The site considered here, on a GatB/YqeY domain-containing protein from Gemmatimonadota, poses a mixed chemical problem. Proline-rich loops and adjoining helices place nonpolar rings, acidic side chains and backbone polar groups close together, so a binder must cover the rings without leaving buried polar atoms unpaired. The binder is a 113-residue nanobody, and numbering runs sequentially along each chain rather than following an antibody scheme. All structures and effects on binding are computed, not measured.

Target sequence: MRSQARSGSASSMPLSGKTAAGHGRHVPPDPSLADTLQAALATSRKAQEKDRTLLLGTLLAEVKNRRIELRRDLTEDEVIDVFRKAIKIRDDAAGQYEQGRRPELAEKERAEIKIIESFLPPPPAPEEIRAVVRQVVASGATDLGRVMGQVMPQFKGRVDGRVINRIVREELEAR

Starting nanobody: QVQLQESGGGLVQPGGSLRLSCAASGTYFFIYQGGWYRQAPGKERELVASIIGRIAQIYAESVEGRFTISRDNVKNTLYLQMNSLKPEDTAMYYCRDAETKSWGQGTQVTVSS

This is the structural model for those sequences.
């Protein structure tokens, strides 16, 4: 168990795995996303935020389950993927609740999505997307489908595909 | 290249407040995980507070309840609000961007009666 700053009031904060290499002994490592999730969970327990505590506990359990499956610690990207999967599941459920005329349950799913999103990177700026599109077009992809197929994976669901599609169309038409 | 510039340090009496700022610059740069660290003379640099994603935060036990980290995504600026300052908070405070592994030059905070 790691030493960490106490939450609620504060979290006890362990030094990350960088100290295990012996080269970060004089500078503490950056906290991991998993450390941050664990601290947020402790804070929500102290604040008696029942729904938030349940959600954050579920996420931490999923991270731990993934570690067991892989038999190694997760990378930061792999933890982010757990969070993105949790969002996808809830987005699908919200859609089903709306089809079933249960908007109050859809709203609950969306509230949980917002909490999970608070741990994730912001969506990329349009200029970042355009730069990637220009690189792909410069490499020889000249039709919408090929460009989309090469651009979409680079953003890993950080941005709606319709936004990327619009930018790709704009860049192809500007030629 | 990202450049980090701290400001807002100074001399303050015990019980006082200061707000540190860290401006980040660079084309398309955005601080995803930012932190404030501090180093007192003769001591190792230690984490004070970290923010990841949009609002998730971790604090050192010694500053919990007194310090608040925040970020303004429009200005690409990281803040540390320091309230109820104590002499043991005296240190050089450094801004950290974890993704680029960048440090600012530091800003001095001195809490003295």
């Amino acid at each position: 168990m790691r030493s960490q700053a106490r939450s609620g009031s504060a979290s006890s904060m362990p030094l990350s795995g960088k100290t295990a290499a012996g080269h970060g002994r004089h500078v503490p490592p950056d906290p991991s996303l998993a450390d941050t999730l664990q601290a947020a969970l402790a804070t929500s327990r102290k604040a008696q935020e029942k729904d938030r505590t349940l959600l954050l506990g579920t996420l931490l359990a999923e991270v731990k389950n993934r570690r067991i499956e892989l038999r190694r610690d997760l990378t930061e990207d792999e933890v982010i993927d757990v969070f993105r999967k949790a969002i996808k599941i809830r987005d699908d459920a919200a859609g089903q609740y709306e089809q079933g005329r249960r908007p109050e349950l859809a709203e609950k799913e969306r509230a949980e999505i917002k909490i999970i999103e608070s741990f994730l990177p912001p969506p990329p700026a349009p200029e970042e997307i355009r730069a990637v599109v220009r690189q792909v077009v410069a490499s020889g992809a000249t039709d919408l489908g090929r460009v989309m197929g090469q651009v979409m994976p680079q953003f890993k669901g950080r941005v709606d595909g319709r936004v990327i599609n619009r930018i790709v169309r704009e860049e192809l038409e500007a030629r | 290249q990202v450049q980090l510039q701290e400001s807002g340090g100074g001399l303050v009496q015990p019980g006082g407040s200061l707000r540190l700022s860290c401006a980040a610059s660079g084309t398309y740069f955005f601080i995803y995980q930012g932190g404030w660290y501090r180093q007192a003379p003769g001591k190792e640099r230690e984490l004070v507070a970290s923010i990841i994603g949009r609002i998730a935060q971790i604090y050192a036990e010694s500053v919990e309840g007194r310090f608040t980290i925040s970020r303004d995504n429009v200005k690409n600026t990281l803040y540390l609000q320091m309230n109820s300052l104590k002499p043991e908070d005296t240190a050089m405070y450094y801004c950290r961007d974890a993704e680029t592994k960048s440090w600012g030059q530091g800003t001095q905070v001195t809490v003295s009666s």

In the starting design, the first lead, CDR2 lies against the target's Glu117–Phe119 and the helix bearing Leu33, Thr36 and Ala39. CDR1 reaches target Pro31 and Phe119–Pro122, while CDR3 and the framework meet the Val27–Pro31 loop. Every substitution below is in the nanobody.

Following Tyr32→Asn in CDR1 and Gln57→Thr in CDR2, the binder is predicted to bind more tightly. Tyr32 hydrogen-bonds to the target's Phe119 backbone and packs against Leu120 and Pro121, whereas Asn32 only grazes Pro121. Position 57 trades a marginal contact with target Ala39 for one with Thr36. The pose shifts and binder Arg54 gains packing on target Pro122, so the smaller side chains may let CDR2 settle better. The pair is carried forward.

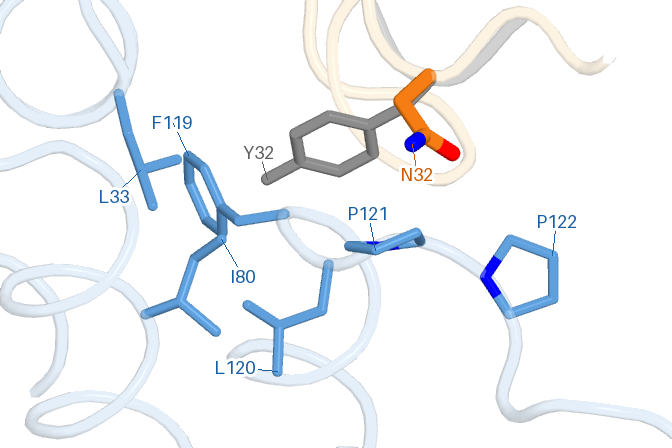
Tyr32→Asn near target Phe119–Pro122, with the old side chain gray, the new one orange and target residues blue. These views use one predicted model apiece and draw its polar contacts as dashes; the text counts only contacts that most of the models share.

Against the current lead, Gly53→Tyr in CDR2 is predicted to be worse. Glycine lightly touches the target's Ser118–Pro121; tyrosine packs against Leu33 and Phe119–Pro121. However, the pose moves, and binder residues 54 and 55 lose their backbone hydrogen bonds to the target. The ring probably props apart chains that need to lie close.

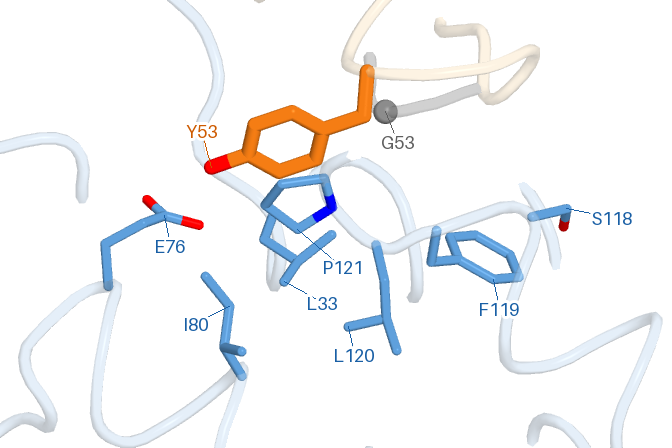
Gly53→Tyr with target Leu33 and Ser118–Pro121.

Ile55→Met in CDR2 with Arg96→Tyr in CDR3 is predicted to be highly unfavorable for binding. In the lead, Ile55 packs and backbone-bonds with target Ser118, and Arg96 forms a salt bridge with target Asp30. The variant cannot be placed reliably. Removing the charge that complements Asp30 is a plausible cause, although neither substitution is tested alone.

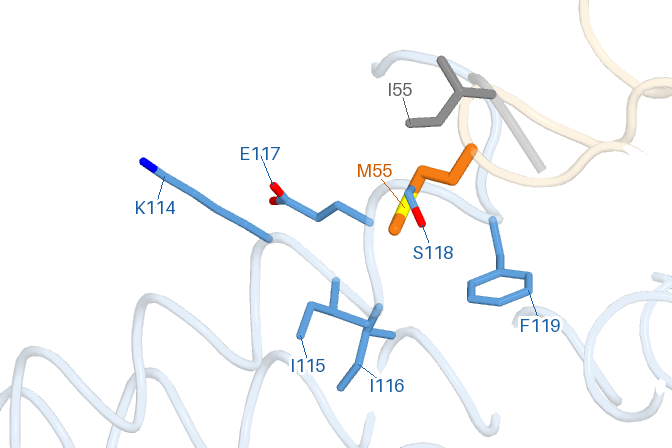
Ile55→Met, overlaid on the earlier pose, beside target Lys114–Phe119.

Predicted affinity for the CDR2 variant Ile52→Asn, Gly53→Pro drops sharply. No dependable pose emerges. Asparagine would bring a polar amide to where Ile52 packs against the target's Leu33 and Thr36, and proline would constrain the backbone beside Ser118–Pro121. Either could be responsible.

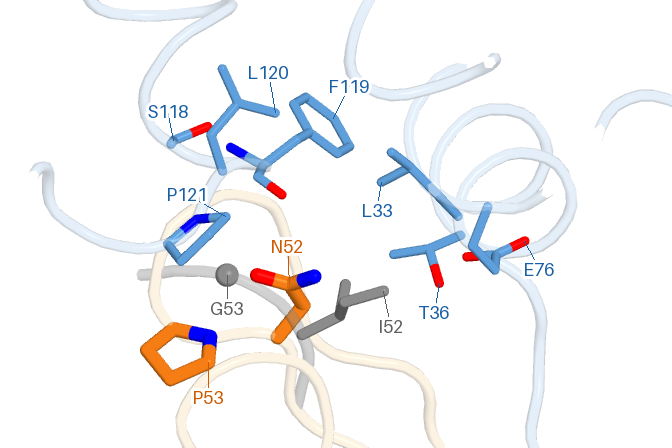
Ile52→Asn and Gly53→Pro, overlaid on the earlier pose, with target Leu33, Thr36 and Ser118–Pro121.

As far as predicted binding goes, Ile55→Gly in CDR2 with Glu99→Asp in CDR3 is beneficial. Gly55 gives up packing on target Ser118 but keeps the backbone hydrogen bond, and position 99 has no stable contact before or after. Elsewhere, binder Arg54 gains packing on target Leu120, binder Glu61 a salt bridge to Lys46, and binder Glu64 a hydrogen bond to Thr43. Glycine may relax the CDR2 turn, but its share is not isolated. This variant becomes the current lead.

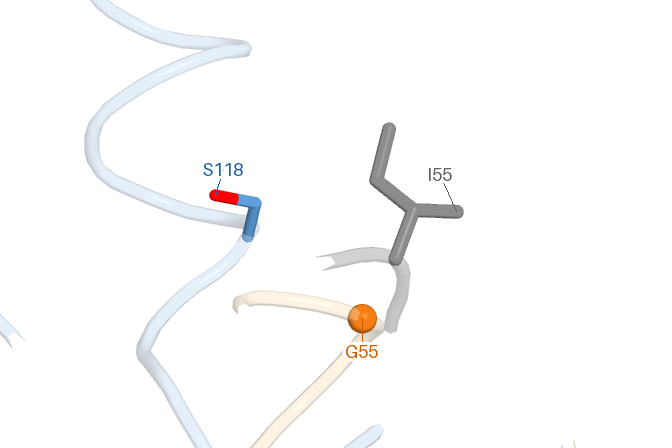
Ile55→Gly beside target Ser118.

The main point about Arg54→Lys with Ile58→Val, both in CDR2, is that the pair weakens the modelled interaction. Lysine retains the backbone bonds to target Ser118 and Leu120 but loses arginine's packing on Glu117 and Leu120 and its hydrogen bond to the Pro121 backbone. Valine keeps target Ala39 and picks up Met13, yet no longer packs against Pro31 or Thr36. Both smaller side chains seem to cover the site less well.

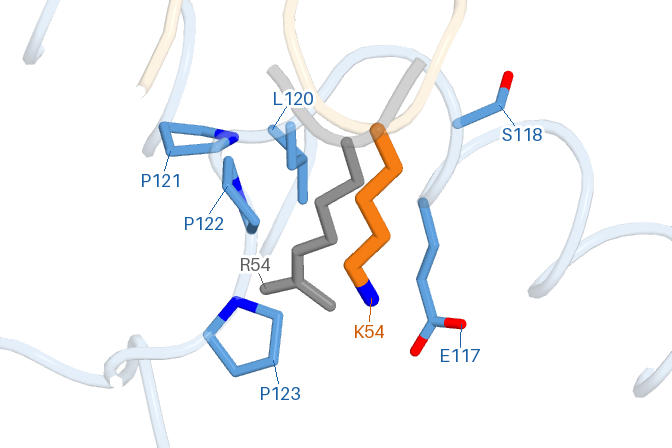
Arg54→Lys with target Glu117, Ser118 and Leu120–Pro123.

Following Ile52→Val and Arg54→Ile, the binder is expected to bind less tightly. Val52 only brushes the target, losing isoleucine's packing on Leu33 and Thr36. Ile54 still packs against target Glu117, Ser118 and Pro122, but in the shifted pose the hydrogen bonds to the Ser118 and Pro121 backbones disappear. Lost nonpolar reach and lost hydrogen bonding may both contribute.

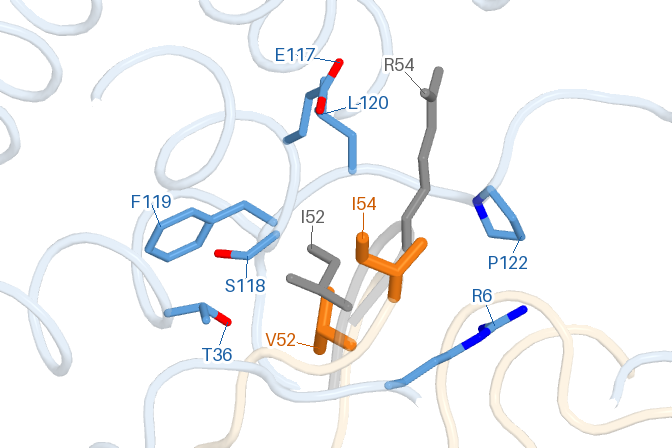
Arg54→Ile and Ile52→Val with target Thr36, Glu117–Leu120 and Pro122.

Relative to the current lead, Gly53→Arg is predicted to be far worse. Glycine sits lightly against the target's Ser118–Pro122, and with arginine no credible complex is obtained. As with tyrosine, the likely difficulty is bulk at a point of close backbone approach, here compounded by charge.

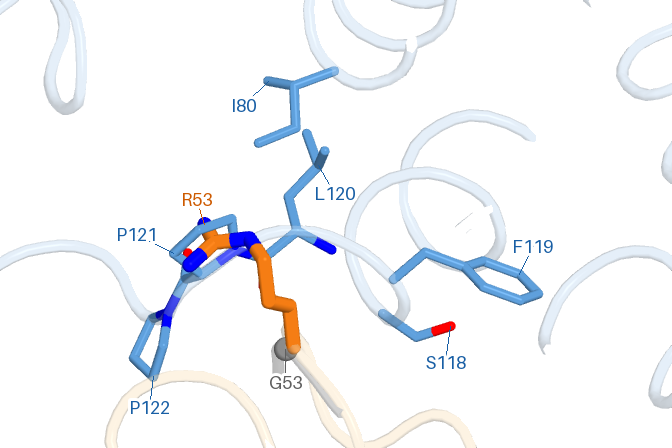
Gly53→Arg, overlaid on the earlier pose, with target Ile80 and Ser118–Pro122.

Tyr59→Phe in CDR2 is predicted to be roughly neutral for binding. Neither ring makes a persistent target contact, so the hydroxyl appears dispensable. Binder Arg54 loses its packing on target Leu120 without evident cost. The lead keeps Tyr59.

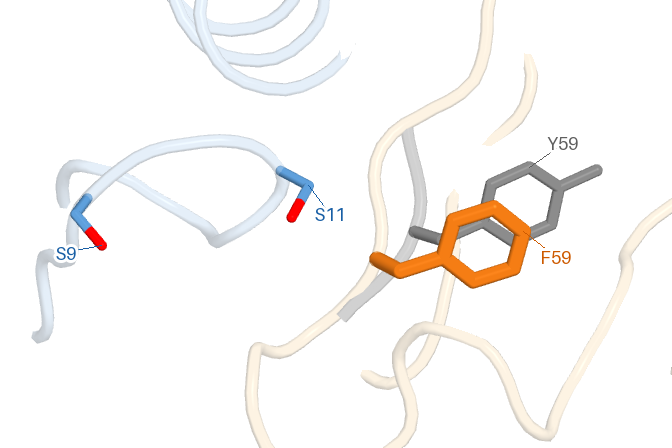
Tyr59→Phe near target Ser9 and Ser11.

Predicted affinity for the CDR2 variant Ser50→Gly, Arg54→Tyr falls steeply. Its pose is too uncertain for contacts to be assigned. Glycine removes the side chain that rests on target Pro31, while a rigid aromatic ring may be unable to follow arginine's path along Glu117–Pro122. The two effects cannot be separated.

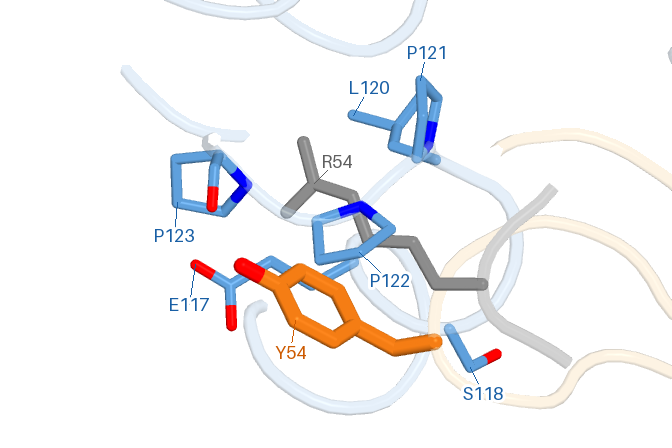
Arg54→Tyr with target Glu117, Ser118 and Leu120–Pro123.

For computed binding, Ala98→Phe in CDR3 is strongly detrimental. The alanine methyl packs against target Asp30, which also pairs with binder Arg96. The variant has no trustworthy pose, suggesting that a phenyl ring overcrowds this polar junction.

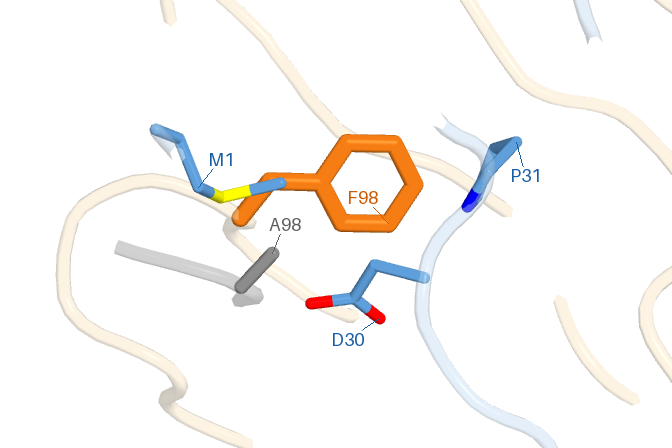
Ala98→Phe with target Asp30 and Pro31.

The notable feature of Ile58→Leu is that it strengthens the predicted interaction. Leucine preserves the packing on target Pro31, Thr36 and Ala39 and adds Asp35. Because the two residues are isomers, the gain probably reflects shape, with branching farther from the backbone suiting this helical face. The salt bridge from binder Glu61 to target Lys46 is lost and thus appears nonessential. Leu58 joins the current lead.

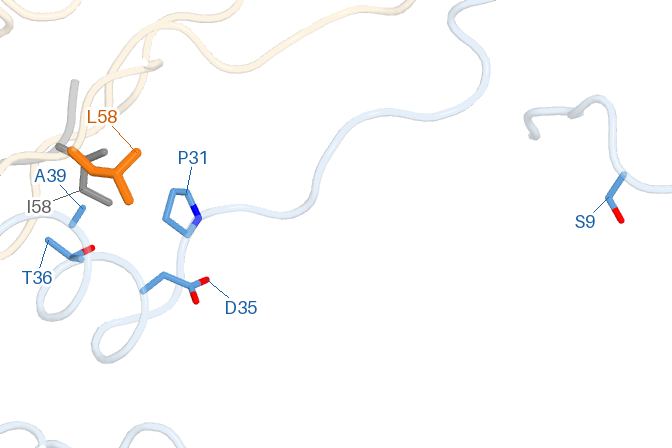
Ile58→Leu with target Pro31, Asp35, Thr36 and Ala39.

Following Ser50→Leu, the binder is predicted to hold the target less tightly. Both residues pack against target Pro31, but with leucine the pose shifts: binder Leu47 and Leu58 leave that proline, and binder Tyr37 loses its hydrogen bond to Asp30. New contacts with target Phe119, Ser118 and Lys46 do not compensate. The larger side chain seems to push the proline away from its other partners.

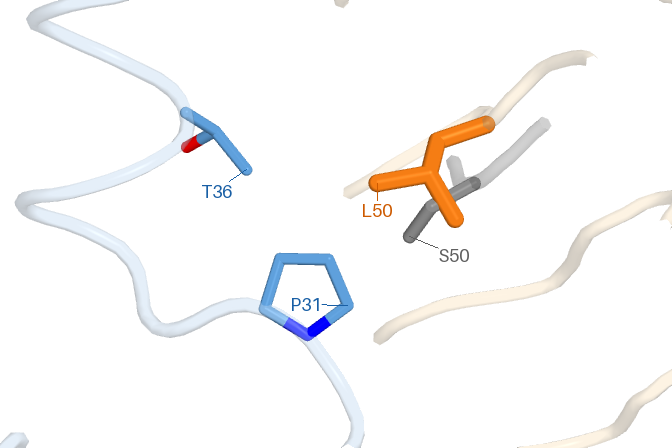
Ser50→Leu with target Pro31 and Thr36.

Compared with the current lead, Thr57→Lys with Ala98→Phe is predicted to be much worse. Lys57, like threonine, only skims target Thr36. Phe98 packs against Asp30 and now Pro31, but the binder moves, and its Gln33, Ser50 and Leu58 lose their hold on Pro31. Since Ala98→Phe is also damaging alone, the ring is the likelier cause.

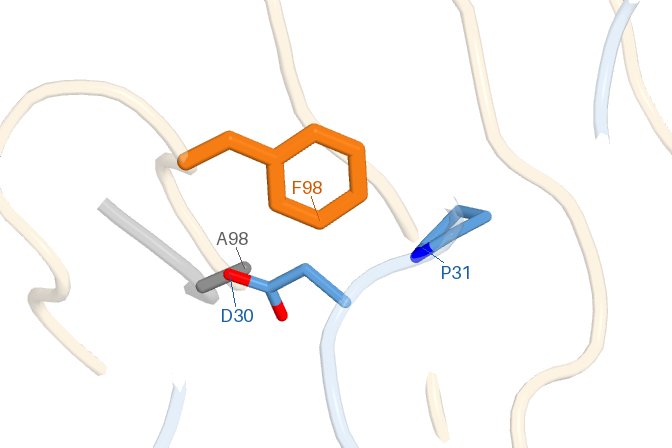
Ala98→Phe beside target Asp30 and Pro31.

Asn32→Tyr with Gln33→Arg, both in CDR1, is expected to be unfavorable for binding. Tyrosine turns a glancing contact with target Pro121 into packing, and arginine keeps glutamine's hydrogen bond to the Pro31 backbone. The pose shifts, and binder Arg54 reaches target Pro123. These contacts do not explain the decline, although both comparisons at position 32 favor the design carrying asparagine.

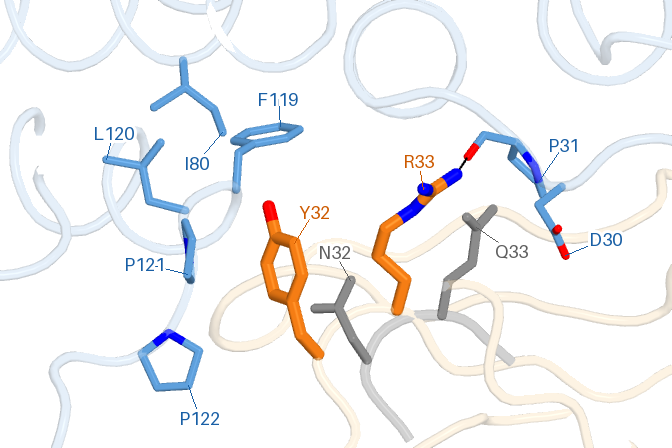
Gln33→Arg and Asn32→Tyr with target Asp30, Pro31 and Phe119–Pro122.

Predicted affinity for the variant combining Phe30→Ile in CDR1 with Leu58→Thr goes down greatly. Position 30 has no lasting target contact in either form. The shorter, more polar Thr58 keeps target Thr36 and Ala39 but loses Pro31 and Asp35, and binder Ser50 also leaves Pro31 as the pose shifts. Uncovering the proline is a plausible explanation, though an indirect effect of Ile30 remains possible.

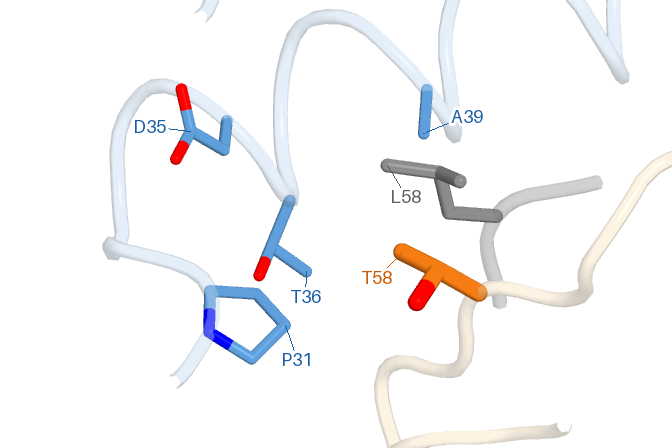
Leu58→Thr with target Pro31, Asp35, Thr36 and Ala39.

The best design overall carries Tyr32→Asn, Ile55→Gly, Gln57→Thr, Ile58→Leu and Glu99→Asp. Its interface is confidently modelled, and its predicted binding is far better than that of the start.

Final nanobody: QVQLQESGGGLVQPGGSLRLSCAASGTYFFINQGGWYRQAPGKERELVASIIGRGATLYAESVEGRFTISRDNVKNTLYLQMNSLKPEDTAMYYCRDADTKSWGQGTQVTVSS

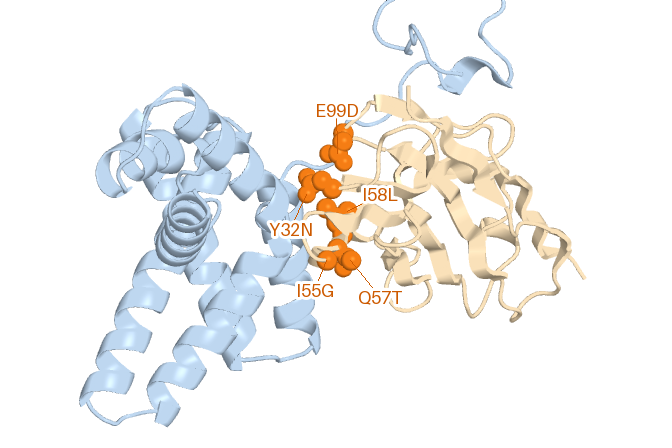
The whole final complex, with the target pale blue, the binder pale orange and side chains that differ from the start as orange spheres.

The predictions favor a binder that grips two parts of this target. At Asp30 and Pro31, they favor a cationic Arg96 and hydrogen-bonding Tyr37 for the aspartate, Gln33 bonded to the proline backbone, and small residues at 50 and 98 that leave room for Leu47 and Leu58 to cover the ring. The adjoining helix is best served by aliphatic side chains with sufficient reach, Ile52 and Leu58. At target Glu117–Pro122, the preference is for close backbone pairing through binder residues 54–56, with glycine at 53 and the long, charged Arg54 forming a salt bridge to Glu117. Gly55 and Asn32 accompany predicted gains, but only Leu58 earns its credit alone. The changes to avoid are added bulk at 50, 53 or 98 and, on the weaker evidence of paired substitutions, shorter side chains at 52 or 58 and replacement of Arg54 or Arg96.